Q: The target is a DUF3396 domain-containing protein from Burkholderiales, possibly just one domain of it: MDKLIVTRLLELVEPLVALSISHLTATTRQKLANDDLSVNVYPNDHGGFVYVGAPPYTVPAENDMATIFEAARLAGIVWLKFDSDAAIVDGLPIFEETDPL

The starting minibinder is: SRIIRMPGNFVYAEDPTNEEAIEVSREVLADLREIYARTGSERARLLILLFEAIIALLEAGEIVLVELLYIPKAPNGEPSFVFRLKPGPNAHQ

The predicted pose of the binder on its target:
């Protein structure tokens, strides 16, 4: 196996960041679980994968998600994984499980 | 281990056994070959080469697949994937 070819092919991997589901409001968490978000989501038992994409970017209708999408776009991130076990990111809002807004 | 298959050949695998990892990787490879035959997508062609290499490394025990997400048609219309891997028991042989 030519290691240079493998290295070049691995550059096709799209950047992903895992974030705590605590960065989403309770309403947005419910929408994520029910595949009812304004953006494409692939839910699992602990949260889900959300596609941020490439230009032209979609602006999520959910305000909390839109804030995260803006940060992800600036960082060049293509995928978000929301997970109850993932890290909190300093500088992003945090919401309690029962936070009304 | 957790393996989720959804309509449209979507695959999510978390902590698969090596046999499961090879099986899902072959399913992804077969789907990529079908996509390439139908569309001529250059991304699908390159991903075929990548998954052939991944399967060979899994079979040799050189890598372990930790996590795989495969989406045959992402919102941009192209196949997309994320994987995490670690050295297998035969790494560096």
């Amino acid at each position: 196996m030519d290691k240079l070819i493998v290295t070049r092919l691995l550059e096709l991997v799209e950047p992903l960041v895992a974030l705590s589901i605590s960065h989403l409001t309770a309403t947005t968490r419910q929408k994520l679980a029910n595949d009812d978000l304004s953006v494409n989501v692939y839910p699992n038992d602990h949260g889900g994968f959300v596609y941020v994409g490439a230009p032209p970017y979609t602006v999520p209708a959910e305000n909390d998600m839109a804030t995260i999408f803006e940060a992800a776009r600036l960082a060049g991130i293509v995928w978000l994984k929301f997970d109850s076990d993932a890290a909190i990111v300093d500088g992003l809002p945090i919401f309690e499980e029962t936070d009304p807004l | 281990s957790r393996i989720i298959r959804m309509p449209g050949n979507f695959v999510y695998a978390e902590d698969p056994t090596n046999e499961e990892a090879i099986e899902v990787s072959r399913e992804v490879l077969a789907d990529l070959r079908e996509i390439y035959a139908r569309t001529g997508s250059e991304r699908a062609r390159l991903l075929i080469l990548l998954f052939e290499a991944i399967i060979a490394l899994l079979e040799a025990g050189e890598i372990v697949l930790v996590e795989l997400l495969y989406i045959p048609k992402a919102p941009n219309g192209e196949p997309s994937f994320v994987f995490r891997l670690k050295p297998g028991p035969n790494a560096h042989q």

What does the site look like?

A: The target offers helical Leu9 and Leu12, strands bearing Tyr42, Phe49, Tyr51, Trp79, Lys81 and Asp83, and loop residues including Glu14 and Asp85. All structures here are modelled, so every effect on binding is a prediction, not a measurement.

Q: The first candidate swaps two binder residues, I71T+N76Y, in strand 3 and a loop. What happens?

A: The start has no reliable pose, so its contacts are unknown. Computed binding goes down. The candidate cannot be placed either, leaving the drop unexplained, and the start remains the working design.

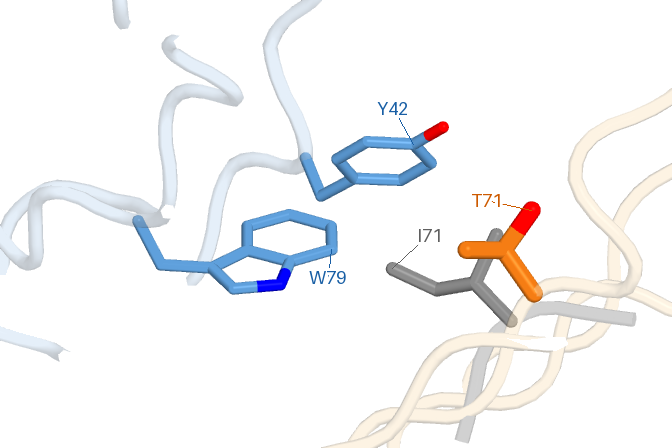
I71T near target Tyr42 and Trp79, with the old side chain gray, the new one orange and target residues blue. These views use one predicted model apiece and draw its polar contacts as dashes; some don't hold up in repeat predictions, and the text doesn't count them.

Q: What about L49I+L69F, in helix 2 and strand 3?

A: Computed binding goes up, and this becomes the working design. Phe69 lies against target Tyr42, Phe49 and Trp79, while Ile49 makes no lasting contact. Aromatic packing probably helps, though the swaps come together.

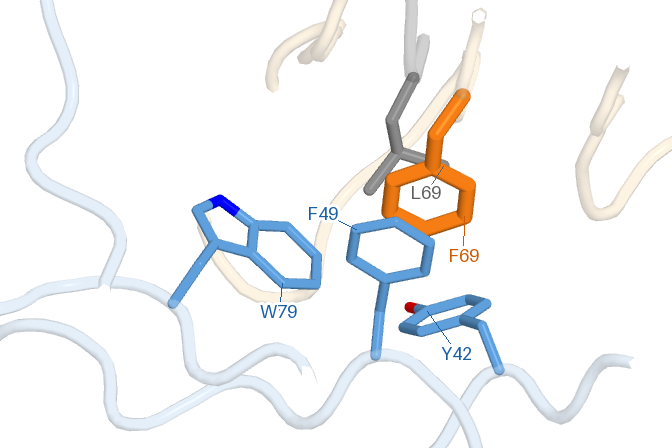
L69F with target Tyr42, Phe49 and Trp79.

Q: And I71V alone?

A: Ile71 rests on target Tyr42 and Trp79. The candidate is predicted to bind more tightly and is kept. Valine retains both contacts, and binder Asn76 now reaches target Tyr51. The smaller side chain may let the neighboring loop settle closer.

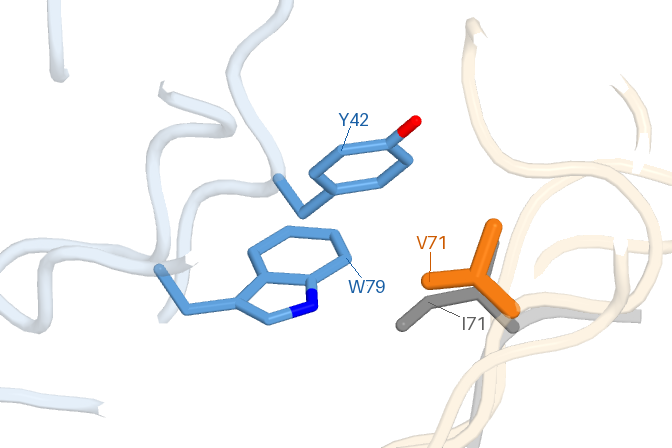
I71V with target Tyr42 and Trp79.

Q: How does L50R+V71D fare?

A: Leu50, in helix 2, meets target Leu9 and Leu12, and Val71 sits on target Tyr42 and Trp79. Computed binding goes down sharply, and no dependable pose remains. Both swaps put charge against nonpolar surfaces, where shedding water is likely costly.

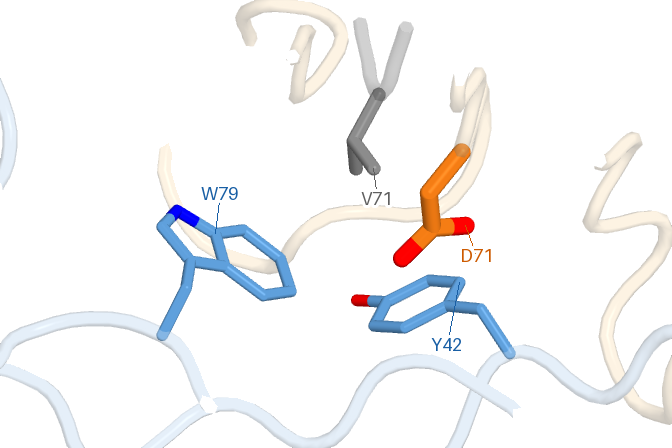
V71D overlaid on the working design's pose, with target Tyr42 and Trp79.

Q: What does Y12E+S80M do, in strands 2 and 4?

A: Tyr12 contacts target Asn44 and Phe49, while Ser80 hydrogen-bonds to target Glu14 and touches Trp79. This candidate is predicted to bind far more weakly and cannot be placed with confidence. Losing the ring, the serine hydroxyl or both could be responsible.

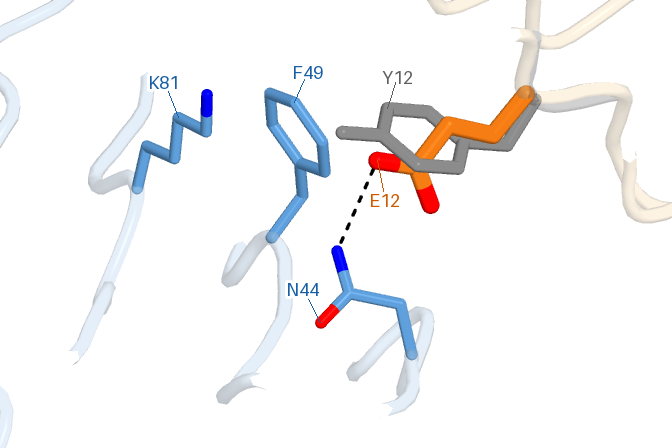
Y12E with target Asn44, Phe49 and Lys81.

Q: And the loop swaps A74Q+N76T?

A: Ala74 grazes target Tyr42, Tyr51 and Trp79, and Asn76 leans on that same Tyr51. Computed binding goes down steeply, with no trustworthy pose. Glutamine may be too large for the space among those rings, but its effect is not isolated.

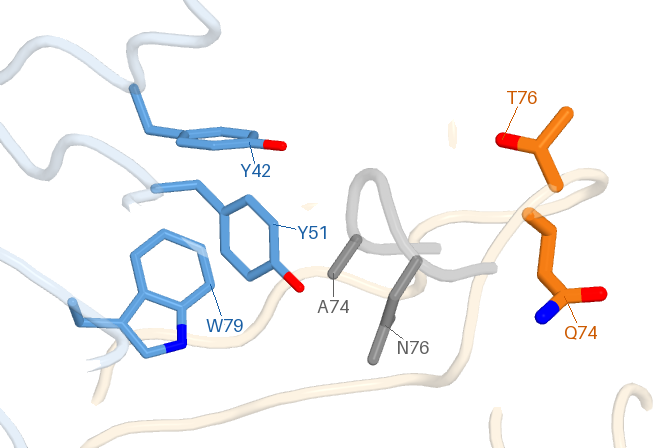
A74Q+N76T overlaid on the working design's pose, with target Tyr42, Tyr51 and Trp79.

Q: What about N9K+L46Q, in strand 2 and helix 2?

A: Asn9 touches target Tyr42, and Leu46 covers target Arg8 and Leu12. The pair is predicted to bind more weakly. Lys9 only brushes the tyrosine, and Gln46 keeps just the leucine. A polar amide may suit this helical patch poorly, and new contacts elsewhere do not compensate.

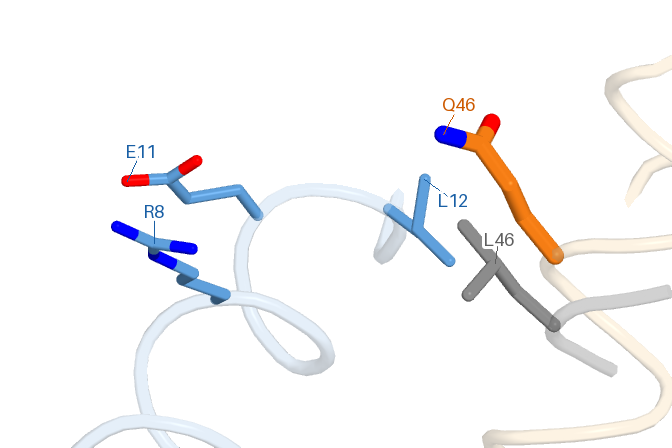
L46Q with target Arg8, Glu11 and Leu12.

Q: How about E42W+V71F?

A: Binder Glu42, in helix 2, forms a salt bridge with target Arg8, and Val71 meets target Tyr42 and Trp79. Computed binding goes down. Trp42 finds no steady partner, and Phe71 keeps both contacts in a shifted pose. The lost bridge or the added bulk could explain it.

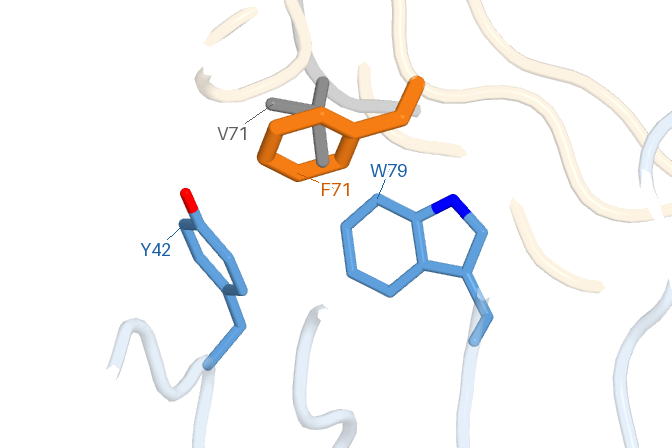
V71F with target Tyr42 and Trp79.

Q: What comes of L46G+E67D?

A: Leu46 lies on target Arg8 and Leu12, while Glu67, in strand 3, pairs with target Lys81. The candidate is predicted to bind much more weakly, and its placement is uncertain. Glycine removes packing and may loosen the helix, while the shorter aspartate may not reach the lysine.

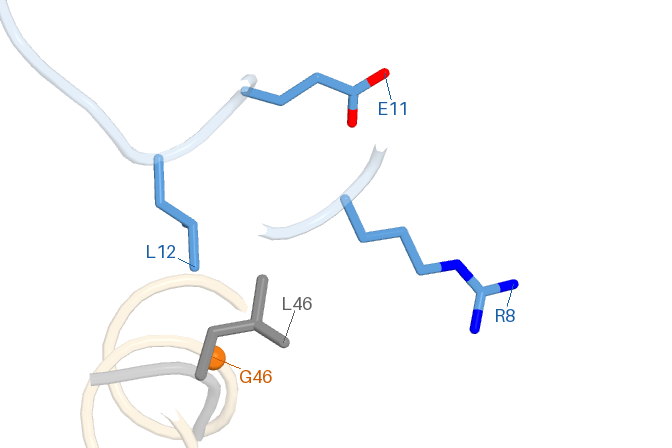
L46G with target Arg8, Glu11 and Leu12.

Q: And L46Q+S80A?

A: Leu46 has those same partners, and Ser80 engages target Glu14 and Trp79. Computed binding goes down. Gln46 again loses target Arg8, Ala80 cannot make the hydrogen bond, and binder Arg43 loses its salt bridge to target Glu14. Two setbacks cast suspicion on L46Q, though neither isolates it.

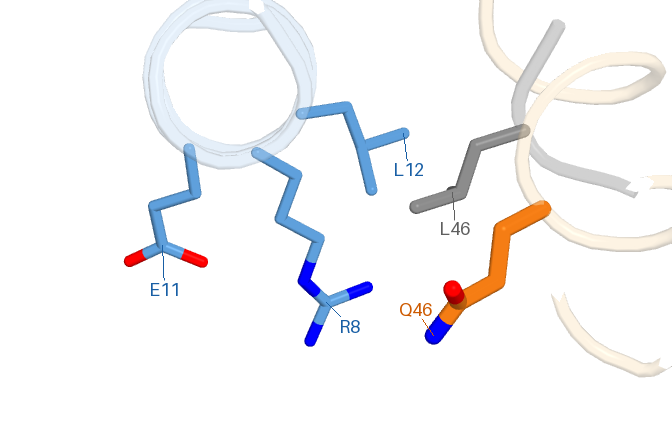
L46Q beside target Arg8, Glu11 and Leu12.

Q: What if I49L restores the starting residue?

A: Ile49 has no regular partner on the target. Computed binding is about level, and leucine finds none either. The working design keeps Ile49, but this suggests that L69F drove their earlier joint gain.

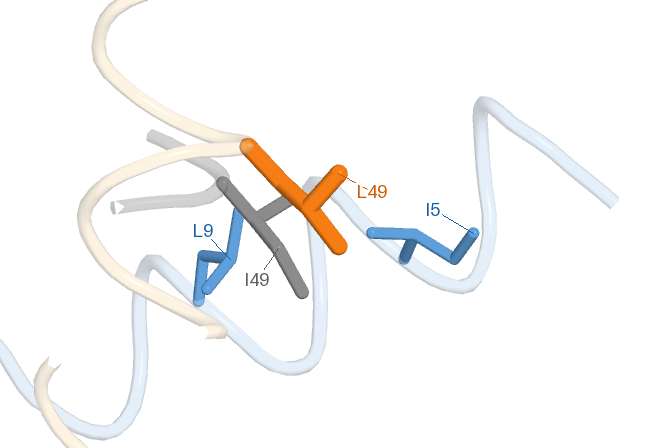
I49L with target Ile5 and Leu9.

Q: What about F10M+F69L?

A: Phe10, in strand 2, touches target Tyr42, and Phe69 spans target Tyr42, Phe49 and Trp79. Computed binding goes up, and both swaps carry forward. On the target, Met10 reaches Tyr42 and Phe49, while Leu69 keeps Phe49 and Trp79. The pose shifts, shedding some contacts but giving binder Arg2 salt bridges to target Asp83 and Asp85. Flexible methionine may help leucine cover the aromatic patch. The bridges also appear with E42W+V71F, so they do not guarantee a gain.

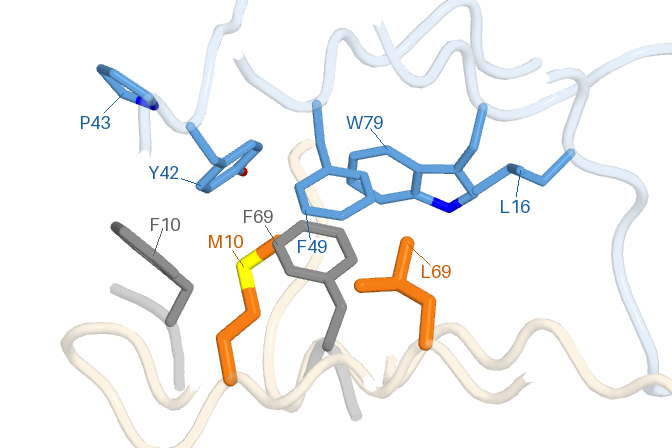
F10M+F69L with target Leu16, Tyr42, Pro43, Phe49 and Trp79.

Q: How does I4N+P75T compare?

A: Ile4, in strand 1, contacts target Asn44, and the loop's Pro75 sits against target Asn40 and Tyr51. Computed binding goes down a long way, leaving no convincing pose. Both swaps trade nonpolar surface for polar groups, and losing proline may also slacken the loop.

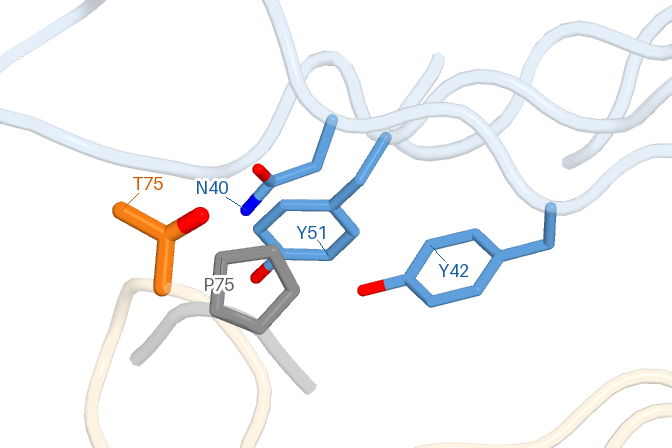
P75T with target Asn40, Tyr42 and Tyr51.

Q: And R2N+N76L?

A: Arg2, in strand 1, bridges the two target aspartates and rests on target His46, near the like-charged Lys81. Asn76 now only skims target Tyr51. This candidate is predicted to bind far more weakly. Asn2 holds nothing steadily, Leu76 still only skims, and binder Tyr12 and Glu14 lose their bonds to target Lys81. Removing arginine is the likelier cause, as it seems to anchor this polar network.

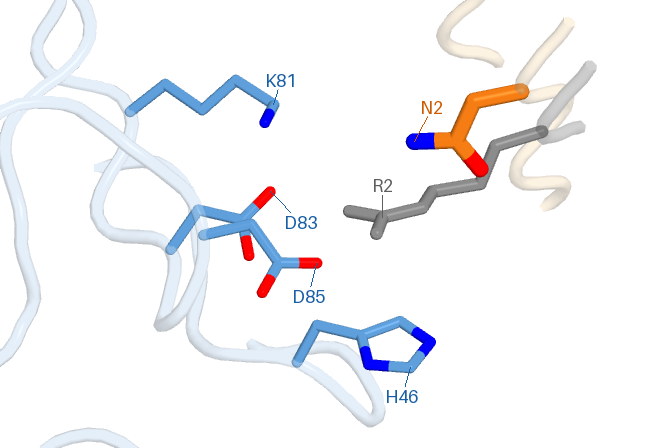
R2N with target His46, Lys81, Asp83 and Asp85.

Q: What happens with N9K+F81L?

A: Asn9 now lacks a steady contact. Phe81, in strand 4, touches target Val13 and shares a backbone hydrogen bond with target Glu14. The candidate is predicted to bind more tightly and becomes the working design. Leu81 keeps the backbone bond, Lys9 grazes target Tyr42, and binder Val71 regains its contact with that ring. The fit may be better, but the contacts single out neither swap.

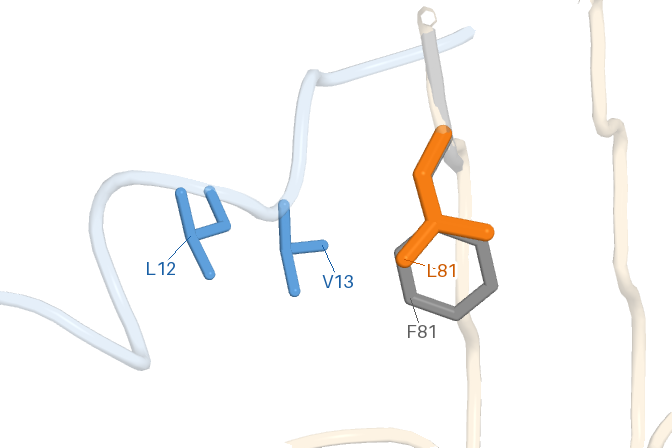
F81L with target Leu12 and Val13.

Q: What does I49L do in this setting?

A: Ile49 still has no lasting contact. Computed binding is essentially unchanged, so isoleucine stays. Leucine just brushes target Leu9, suggesting a position at the interface's edge.

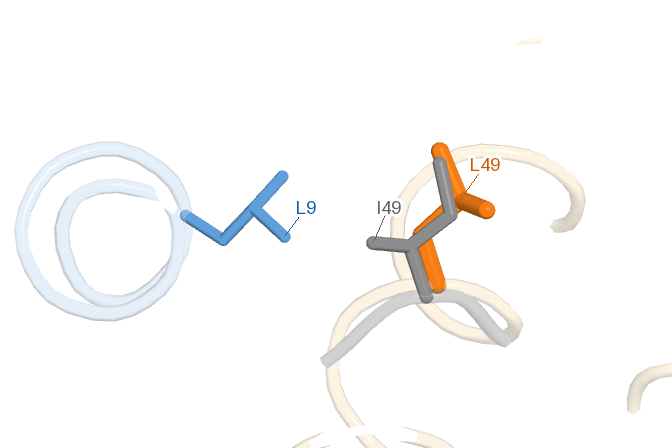
I49L with target Leu9.

Q: And Y12T+L81F?

A: Tyr12 lies against target Phe49 and Lys81 and hydrogen-bonds to the lysine, while binder Leu81 makes its backbone bond. Computed binding goes down heavily. The pose moves, Thr12 and Phe81 make only glancing contacts, and binder Arg2 loses its salt bridges. Since earlier working designs tolerate Phe81, losing tyrosine is the more probable cause.

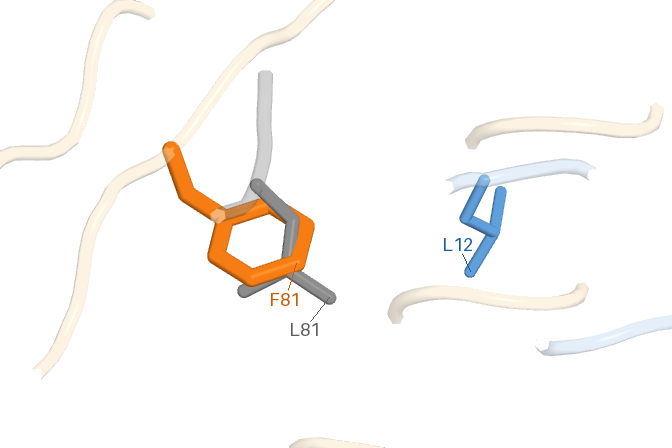
L81F with target Leu12.

Q: Which design comes out best overall?

A: The one carrying N9K+F10M+L49I+I71V+F81L, with position 69 back at leucine. It is predicted to bind far more tightly than the start, with a confidently modelled interface. Its sequence is: SRIIRMPGKMVYAEDPTNEEAIEVSREVLADLREIYARTGSERARLLIILFEAIIALLEAGEIVLVELLYVPKAPNGEPSLVFRLKPGPNAHQ

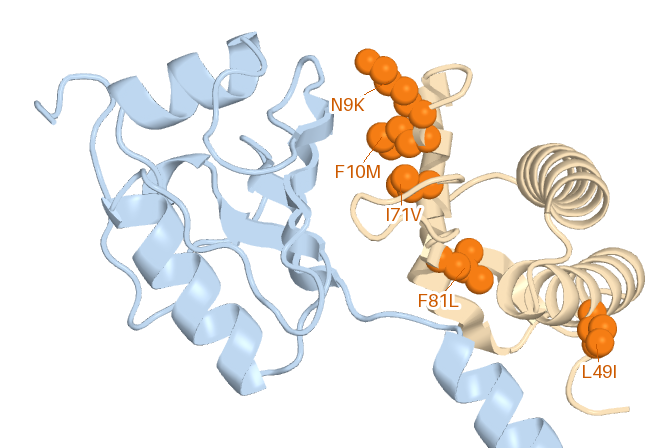
The final complex, with the target pale blue, the binder pale orange and side chains that differ from the start as orange spheres.

Q: So what does this target want from a binder?

A: The predictions favor moderately sized nonpolar side chains over the target's Tyr42, Phe49 and Trp79, supplied here by Met10, Leu69 and Val71. Compact Ala74 and Pro75 suit target Tyr51, and binder leucines 46, 47 and 50 cover the patch at target Leu9 and Leu12.

Around that core, they favor matched polar partners: Arg2 for target Asp83 and Asp85; Tyr12, Glu14 and Glu67 for target Lys81; and Arg43, Ser80 and the backbone of Leu81 for target Glu14.

They disfavor charge at binder positions 50 and 71, extra bulk at 71 or 74, glycine or glutamine at 46, and shorter replacements for Arg2, Tyr12 or Glu67. These warnings rest mostly on paired swaps, so they are less certain than the preference for valine over isoleucine at 71.